# Side-chain swaps in a nanobody against a DUF4476 domain-containing protein

Target, a DUF4476 domain-containing protein from Flavobacteriales: MLYKQVSKSMGTKIIKSFFYINIILLTTMSSAQTVDIKVKFIKRYAYCNCIYVNNVRFDEKYLNDKFQISDKSIKEFIELGKITEHDREKIRSFTEKMAGGFYLIESPYYSESGSSNTITSMCLDFYESKELDKFIKKILKK

Starting nanobody, numbered sequentially along the chain: QVQLVESGGGLVQVGGSLRLSCVVSGSDFSTYIAGWYRQAPGKRREMVADILPFGNIYYAGSVKGRFTISRDNAKKTSYLQMNNVKPEDTGVYYCRLIGYGSYWGQGTQVTVSS

All structures and changes in binding described here were computed, and none was checked by experiment.

Step 1. N56Y+Y59F was predicted to be severely damaging relative to the starting design. Both positions lay in the binder's CDR2, where N56 had hydrogen-bonded to and rested against target D125, while Y59 had only grazed target P108. The variant could not be placed reliably on the target, so its contacts were unknown. Replacing a compact amide with a bulky ring may have spoiled the fit at the aspartate, although this step alone could not separate the two swaps. Neither was kept.

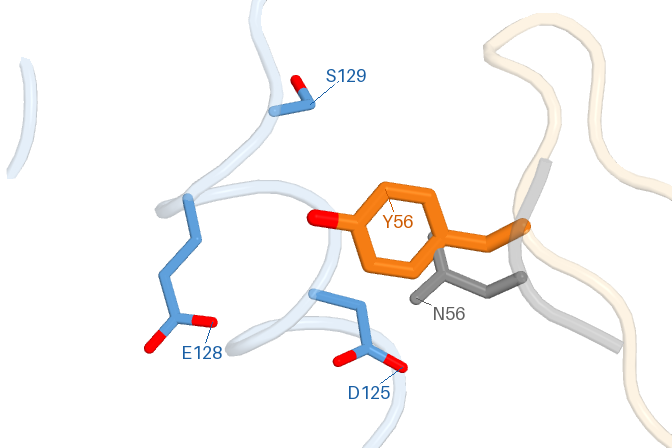
Binder swap N56Y near target D125, E128 and S129, with the old side chain in gray, the new one in orange and target residues in blue. Dashes in these pictures mark polar contacts in a single prediction; some don't hold up in repeat predictions, and the text doesn't count them.

Step 2. N56Y+Y58Q came out far behind the starting design in the prediction. Binder Y58, also in CDR2, had laid its ring against target M122 and joined N56 in hydrogen bonding to target D125. The pair of swaps thus altered both of these hydrogen-bond partners at once. Glutamine can donate a hydrogen bond but offers a methionine much less nonpolar surface than tyrosine does. No dependable model of the complex emerged to show whether that mattered, and the pair was dropped.

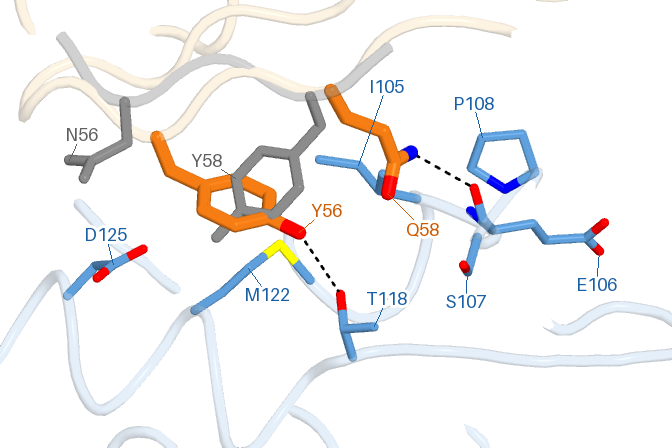
Binder swaps Y58Q and N56Y, with target residues including P108, T118, M122 and D125.

Step 3. N56Y alone was expected to reduce affinity sharply, and again the binding mode was uncertain. This swap was therefore enough to account for the two preceding results, which left the effects of Y59F and Y58Q unresolved. The binder's asparagine appeared to suit target D125 because it held a hydrogen-bond donor on a short side chain. Tyrosine also carries a donor, but much farther from the backbone and at the end of a rigid ring. N56 was retained.

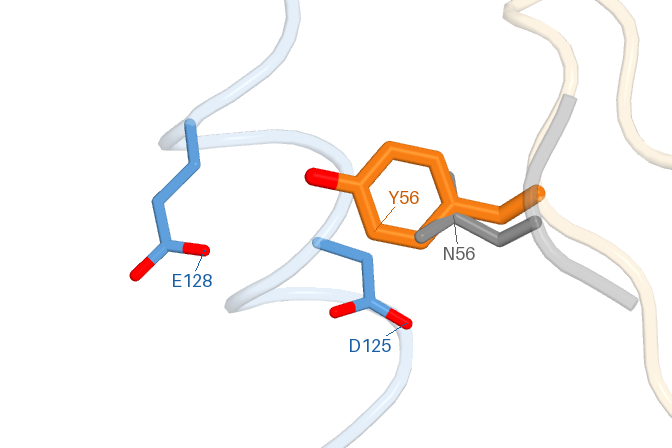
Binder swap N56Y beside target D125 and E128.

Step 4. Y100G was predicted to be tolerated, leaving the design about level with the starting one. Binder Y100, in CDR3, had leaned against target R57, whereas the glycine made no persistent contact with the target. An aromatic ring against an arginine can be a favorable pairing, but this one seemed to contribute little, since the whole side chain could be removed without evident cost. The swap brought no gain and was not carried forward.

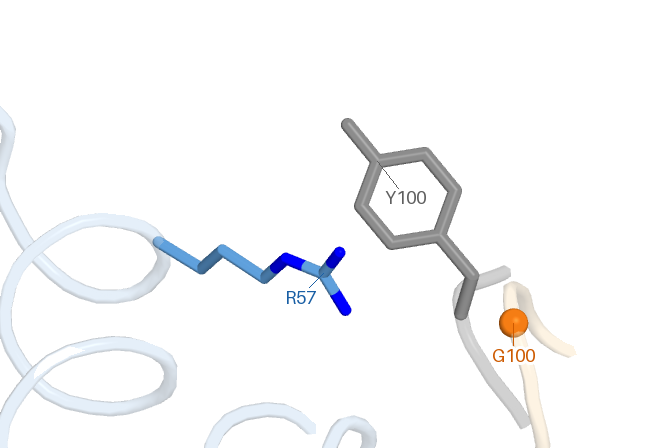
Binder swap Y100G with target R57.

Step 5. F54Y+R96Y underperformed the starting design in silico by a wide margin. Binder F54, in CDR2, had been nestled among target M98, F102, D125, F126, S129 and E131, while binder R96, in CDR3, had only brushed target L104. The methionine and phenylalanines of the target gave F54 a hydrophobic seat, in which an added hydroxyl might have lacked room or a partner. The variant's position on the target was not resolved, however, and the loss of the arginine could also have been responsible. Both swaps were discarded.

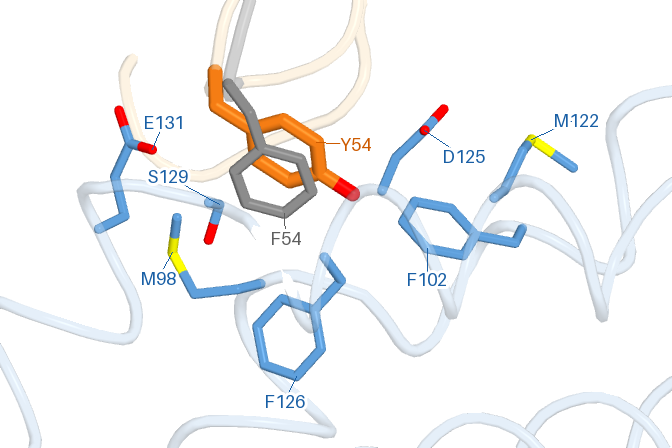
Binder swap F54Y among target M98, F102, M122, D125, F126, S129 and E131.

Step 6. With T31V+I98L, the nanobody was predicted to bind much more weakly than the starting design. Binder T31, in CDR1, had rested on target K97 and M98, and binder I98, in CDR3, on target G101 and L104. Both swaps were chemically modest: one exchanged a hydroxyl for a methyl group, and the other moved a branch along the side chain. Polarity at position 31 or shape at position 98 may have mattered, but without a trustworthy model of the complex the contacts did not explain so large a loss. The starting design remained the best so far.

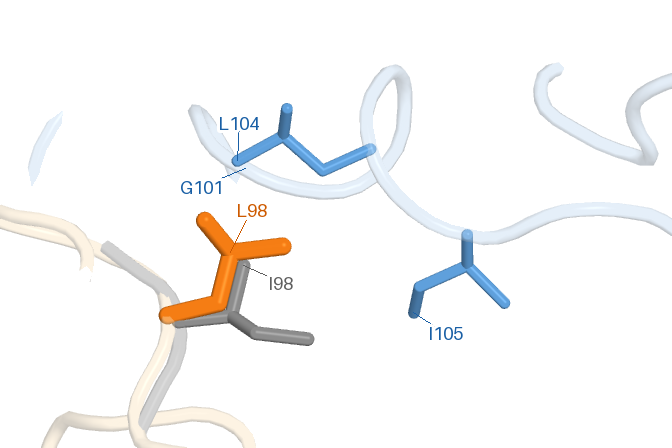
Binder swap I98L, with the variant laid onto the earlier design's pose, near target G101, L104 and I105.

Step 7. I33N+Y100S was predicted to be strongly advantageous over the starting design. In the binder's CDR1, N33 lay against target F102 and I105 just as the isoleucine had, and in CDR3, S100 gave up the contact with target R57. New contacts appeared elsewhere: binder framework residue Y37 met target E106, binder L52 reached target D125, and binder Y58 formed a hydrogen bond to target S121. A polar residue beside two hydrophobic ones was not an obvious improvement, so the benefit may have come from a small adjustment in how the whole nanobody sat. The neutral result of Y100G hinted that position 33 mattered more, but neither swap was tested alone. Both entered the best design so far.

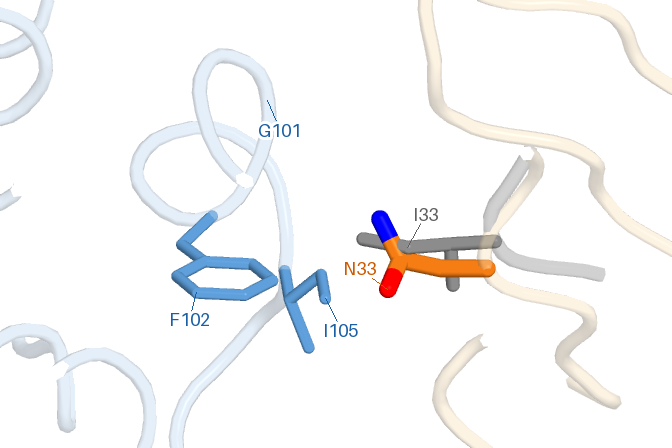
Binder swap I33N with target G101, F102 and I105.

Step 8. T31S+I57K+G99Y came out well behind the step 7 design in the prediction, by a large margin. Binder T31 had contacted target K97 and M98, but neither I57 in CDR2 nor G99 in CDR3 had made lasting contact with the target. Residues that do not touch the target can still shape a loop, and replacing glycine with tyrosine both adds bulk and restricts the backbone. No reliable bound arrangement was found, so the loss could not be assigned to any one swap. The set was not kept.

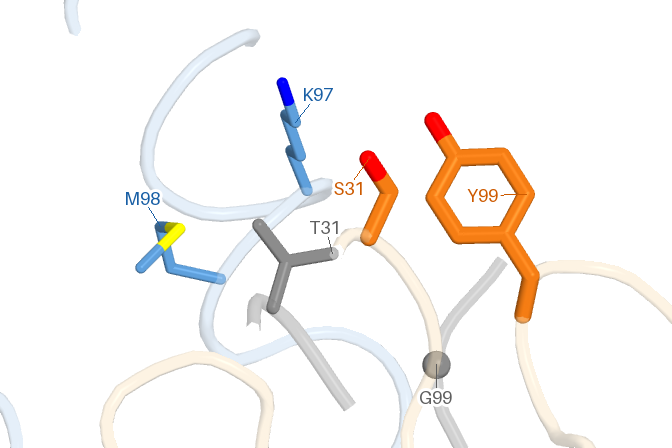
Binder swaps T31S and G99Y with target K97 and M98.

Step 9. D50T+F54M+Y58F was expected to reduce affinity greatly compared with the step 7 design. All three positions belonged to the binder's CDR2. D50 had sat against target I105, F54 had filled the site around target F102 and F126, and Y58 had hydrogen-bonded to target S121 and D125 while resting on M122. Methionine is hydrophobic but lacks the flat, rigid face of phenylalanine, and phenylalanine at position 58 lacks tyrosine's hydrogen-bonding hydroxyl. Either change was a plausible cause, but the complex was too uncertain to apportion the damage, and none of the three was adopted.

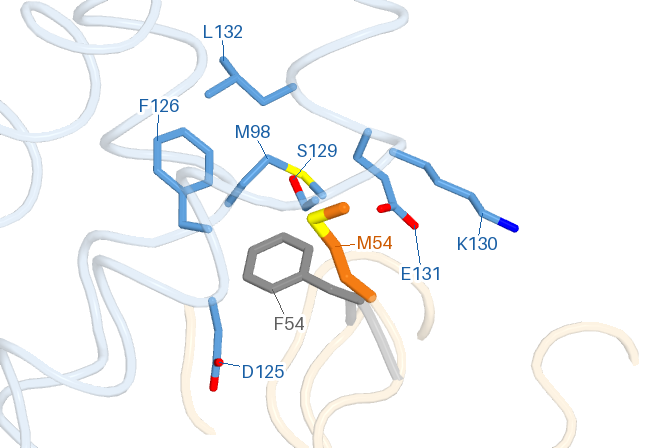
Binder swap F54M, with the variant laid onto the earlier design's pose, near target residues including M98, D125, F126, S129 and E131.

Step 10. F54G was predicted to be highly damaging to the step 7 design, and the variant had no well-defined placement on the target. This single swap removed the ring that had bridged target M98, F102 and F126 and touched D125, S129 and E131. It would probably have left that hydrophobic surface uncovered while making the binder's CDR2 more flexible. The result supported the view that F54 was an anchor of the interface, consistent with the losses in the tyrosine and methionine combinations. The phenylalanine stayed.

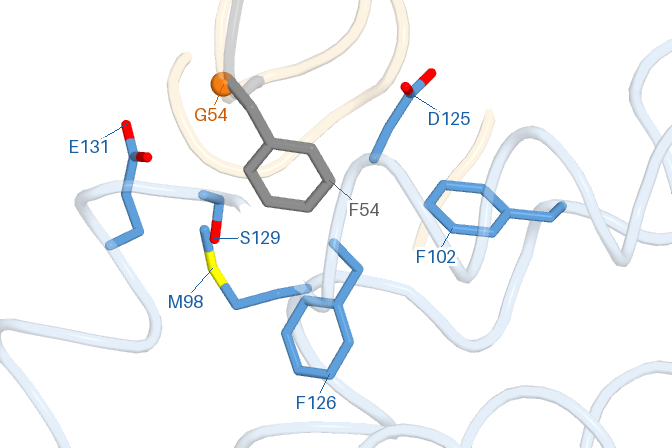
Binder swap F54G, with the variant laid onto the earlier design's pose, among target M98, F102, D125, F126, S129 and E131.

Step 11. D50V outperformed the step 7 design in silico. Binder position 50 contacted target I105 both before and after the swap, so the partner was unchanged and the difference lay in the chemistry. Holding a carboxylate against an isoleucine strips water from the charge with little in return, whereas valine offers a matching hydrocarbon surface at a similar size. This was the likely source of the gain. The similarly shaped threonine had been tried only alongside swaps at F54 and Y58, so step 9 did not argue against it. V50 became part of the best design so far.

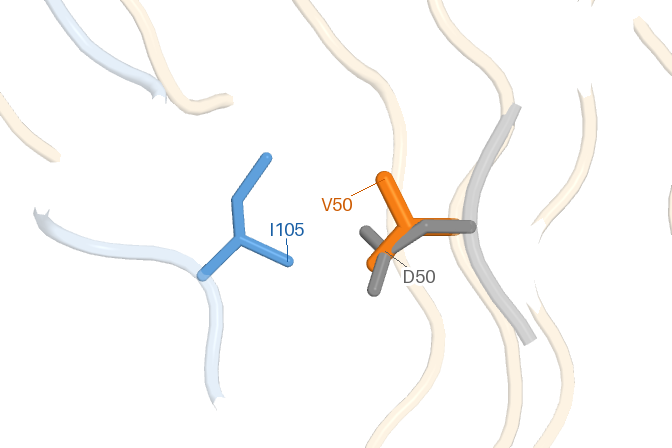
Binder swap D50V against target I105.

Step 12. T31S+I57P+G99R was expected to enhance affinity over the step 11 design. Binder S31 kept the contact with target K97 but lost that with M98, and P57, like the isoleucine before it, had no steady partner on the target. Binder G99 had by then been skimming target G100, G101 and L104; the arginine instead lay against target K97. Elsewhere, binder D28 gained a salt bridge with K97, and binder Y58 gained a hydrogen bond to the backbone of target M122. Binder M47 moved from target P108 to E106, and binder R96 lost a hydrogen bond to the backbone of target L104. Because arginine and lysine are both positive, any benefit from their contact presumably came from their long side chains lying together, perhaps with D28 offsetting the charge. No swap could be credited individually, and all three were carried forward.

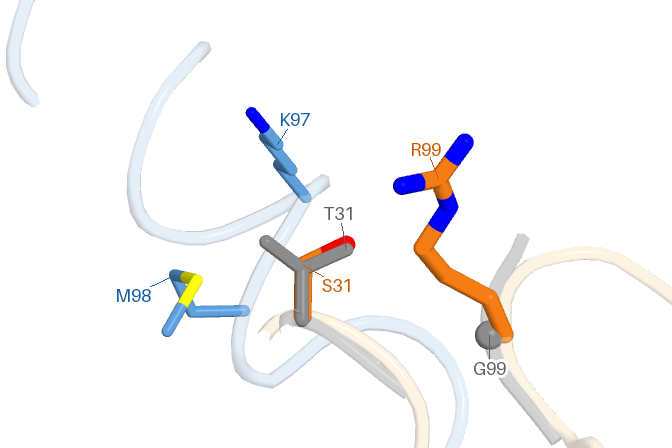
Binder swaps G99R and T31S with target K97 and M98.

Step 13. P53S+N56D+R99Y underperformed the step 12 design heavily in silico. Binder P53, in CDR2, had only lightly touched target M98 and E131, but may have helped to position the neighboring F54. N56D replaced a hydrogen-bond donor to target D125 with a negative charge likely to repel it, and R99Y removed the binder arginine that had rested on target K97. Repulsion at D125 fitted the sensitivity already seen at position 56, but remained an inference, since the swaps came together and yielded no credible bound structure. The best design so far was unchanged.

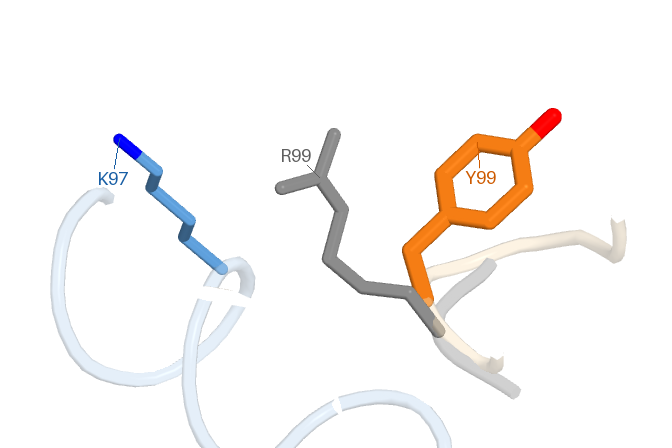
Binder swap R99Y near target K97.

Step 14. D28P+S30Y+R99N was predicted to be tolerated, performing about as well as the step 12 design. In the binder's CDR1, P28 gave up the salt bridge with target K97, while Y30 settled against target M98, which the serine had scarcely reached. In CDR3, N99 hydrogen-bonded to the backbone of K97 in place of the arginine's packing contact. The new contacts may have offset the lost ones, or the exchanged contacts may all have been minor. In either case the salt bridge was dispensable in this combination. With no net gain, the swaps were not kept.

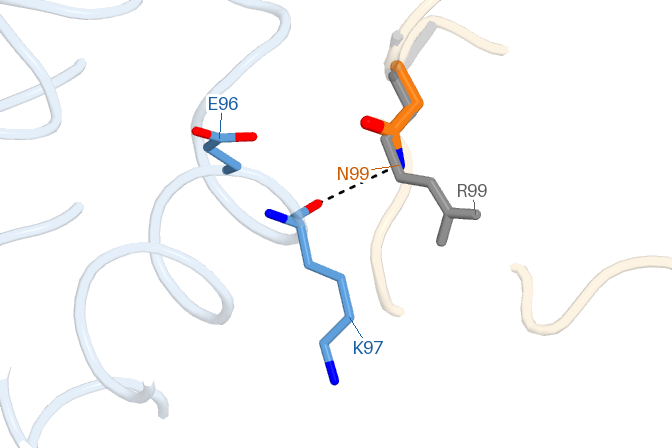
Binder swap R99N with target E96 and K97.

Step 15. R99Y alone was predicted to bind more weakly than the step 12 design. The binder's tyrosine did not take over the contact with target K97 and made only glancing contact with target G100, G101 and L104. The hydrogen bond from binder Y58 to the backbone of target M122 also disappeared, suggesting a small shift across the interface. Arginine and asparagine had each engaged K97, so the ring seemed to add bulk without a useful partner. The loss was smaller than in step 13, which implied that P53S, N56D or both had added to the damage there. R99 was retained.

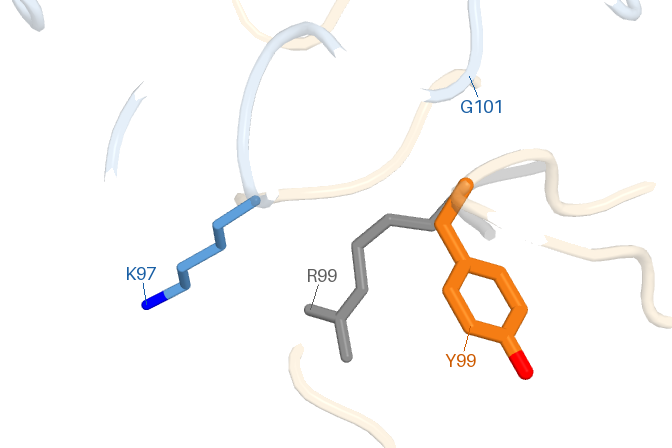
Binder swap R99Y with target K97 and G101.

Step 16. Y58R+Y59G+R99I came out far behind the step 12 design in the prediction. Binder R58 kept a hydrogen bond to target S121 and formed a salt bridge with D125, but lost both the packing against M122 and the hydrogen bond to its backbone. Binder N56 also lost its hydrogen bond to D125. Binder G59 no longer grazed target P108, and I99 left target K97 for a faint contact with L104. The new salt bridge did not rescue the combination, possibly because the arginine displaced N56 and left the methionine uncovered, although the other two swaps may have shared in the loss. None was adopted.

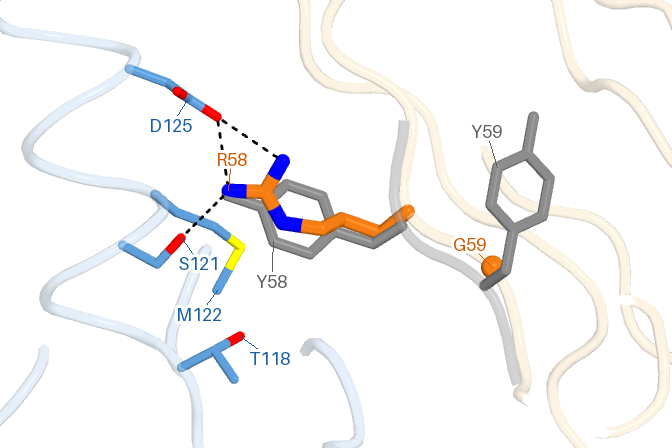
Binder swaps Y58R and Y59G with target T118, S121, M122 and D125.

The best design overall was that of step 12, which carried T31S+I33N+D50V+I57P+G99R+Y100S. It came out far ahead of the starting design in the prediction, and its interface was modelled with confidence.

Final nanobody: QVQLVESGGGLVQVGGSLRLSCVVSGSDFSSYNAGWYRQAPGKRREMVAVILPFGNPYYAGSVKGRFTISRDNAKKTSYLQMNNVKPEDTGVYYCRLIRSGSYWGQGTQVTVSS

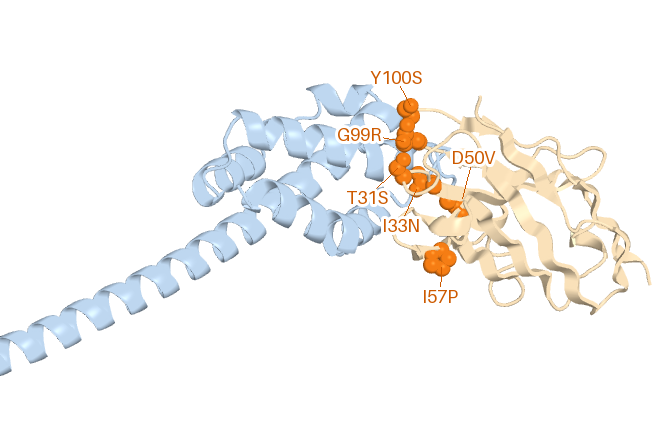
The whole final complex, with the target in pale blue, the binder in pale orange and the side chains that differ from the start as orange spheres.

Taken together, the predictions favored a binder that gripped the target's helical surface mainly through CDR2. They favored phenylalanine at binder position 54, seated among target M98, F102 and F126, with L52 alongside on F102, M122 and D125. Target D125 was best served by a compact, neutral donor at binder position 56 and by a tyrosine at 58, which could also cover M122 and hydrogen-bond to S121. Opposite target I105, a small hydrophobic valine at binder position 50 was preferred to aspartate. Not every nonpolar patch needed a nonpolar partner, however, since the favored design placed N33 against target F102 and I105.

Around this core, the predictions favored a polar side chain at binder position 99 that could reach target K97, either arginine or, in one combination, asparagine. In the final model, binder D28 and S31 also met K97, and I98 rested on target L104. Target E106 was held by a salt bridge from binder R96, a hydrogen bond from Y37 and packing from M47, though the value of these contacts was not tested individually. Binder position 100 needed no large side chain. The clearest changes to avoid, according to the predictions, were removing the ring at binder position 54 and placing tyrosine at 56 or 99. Aspartate at 56, other residues at 54 or 58, and the T31V+I98L pair also warranted caution, although they were seen only in unfavorable combinations.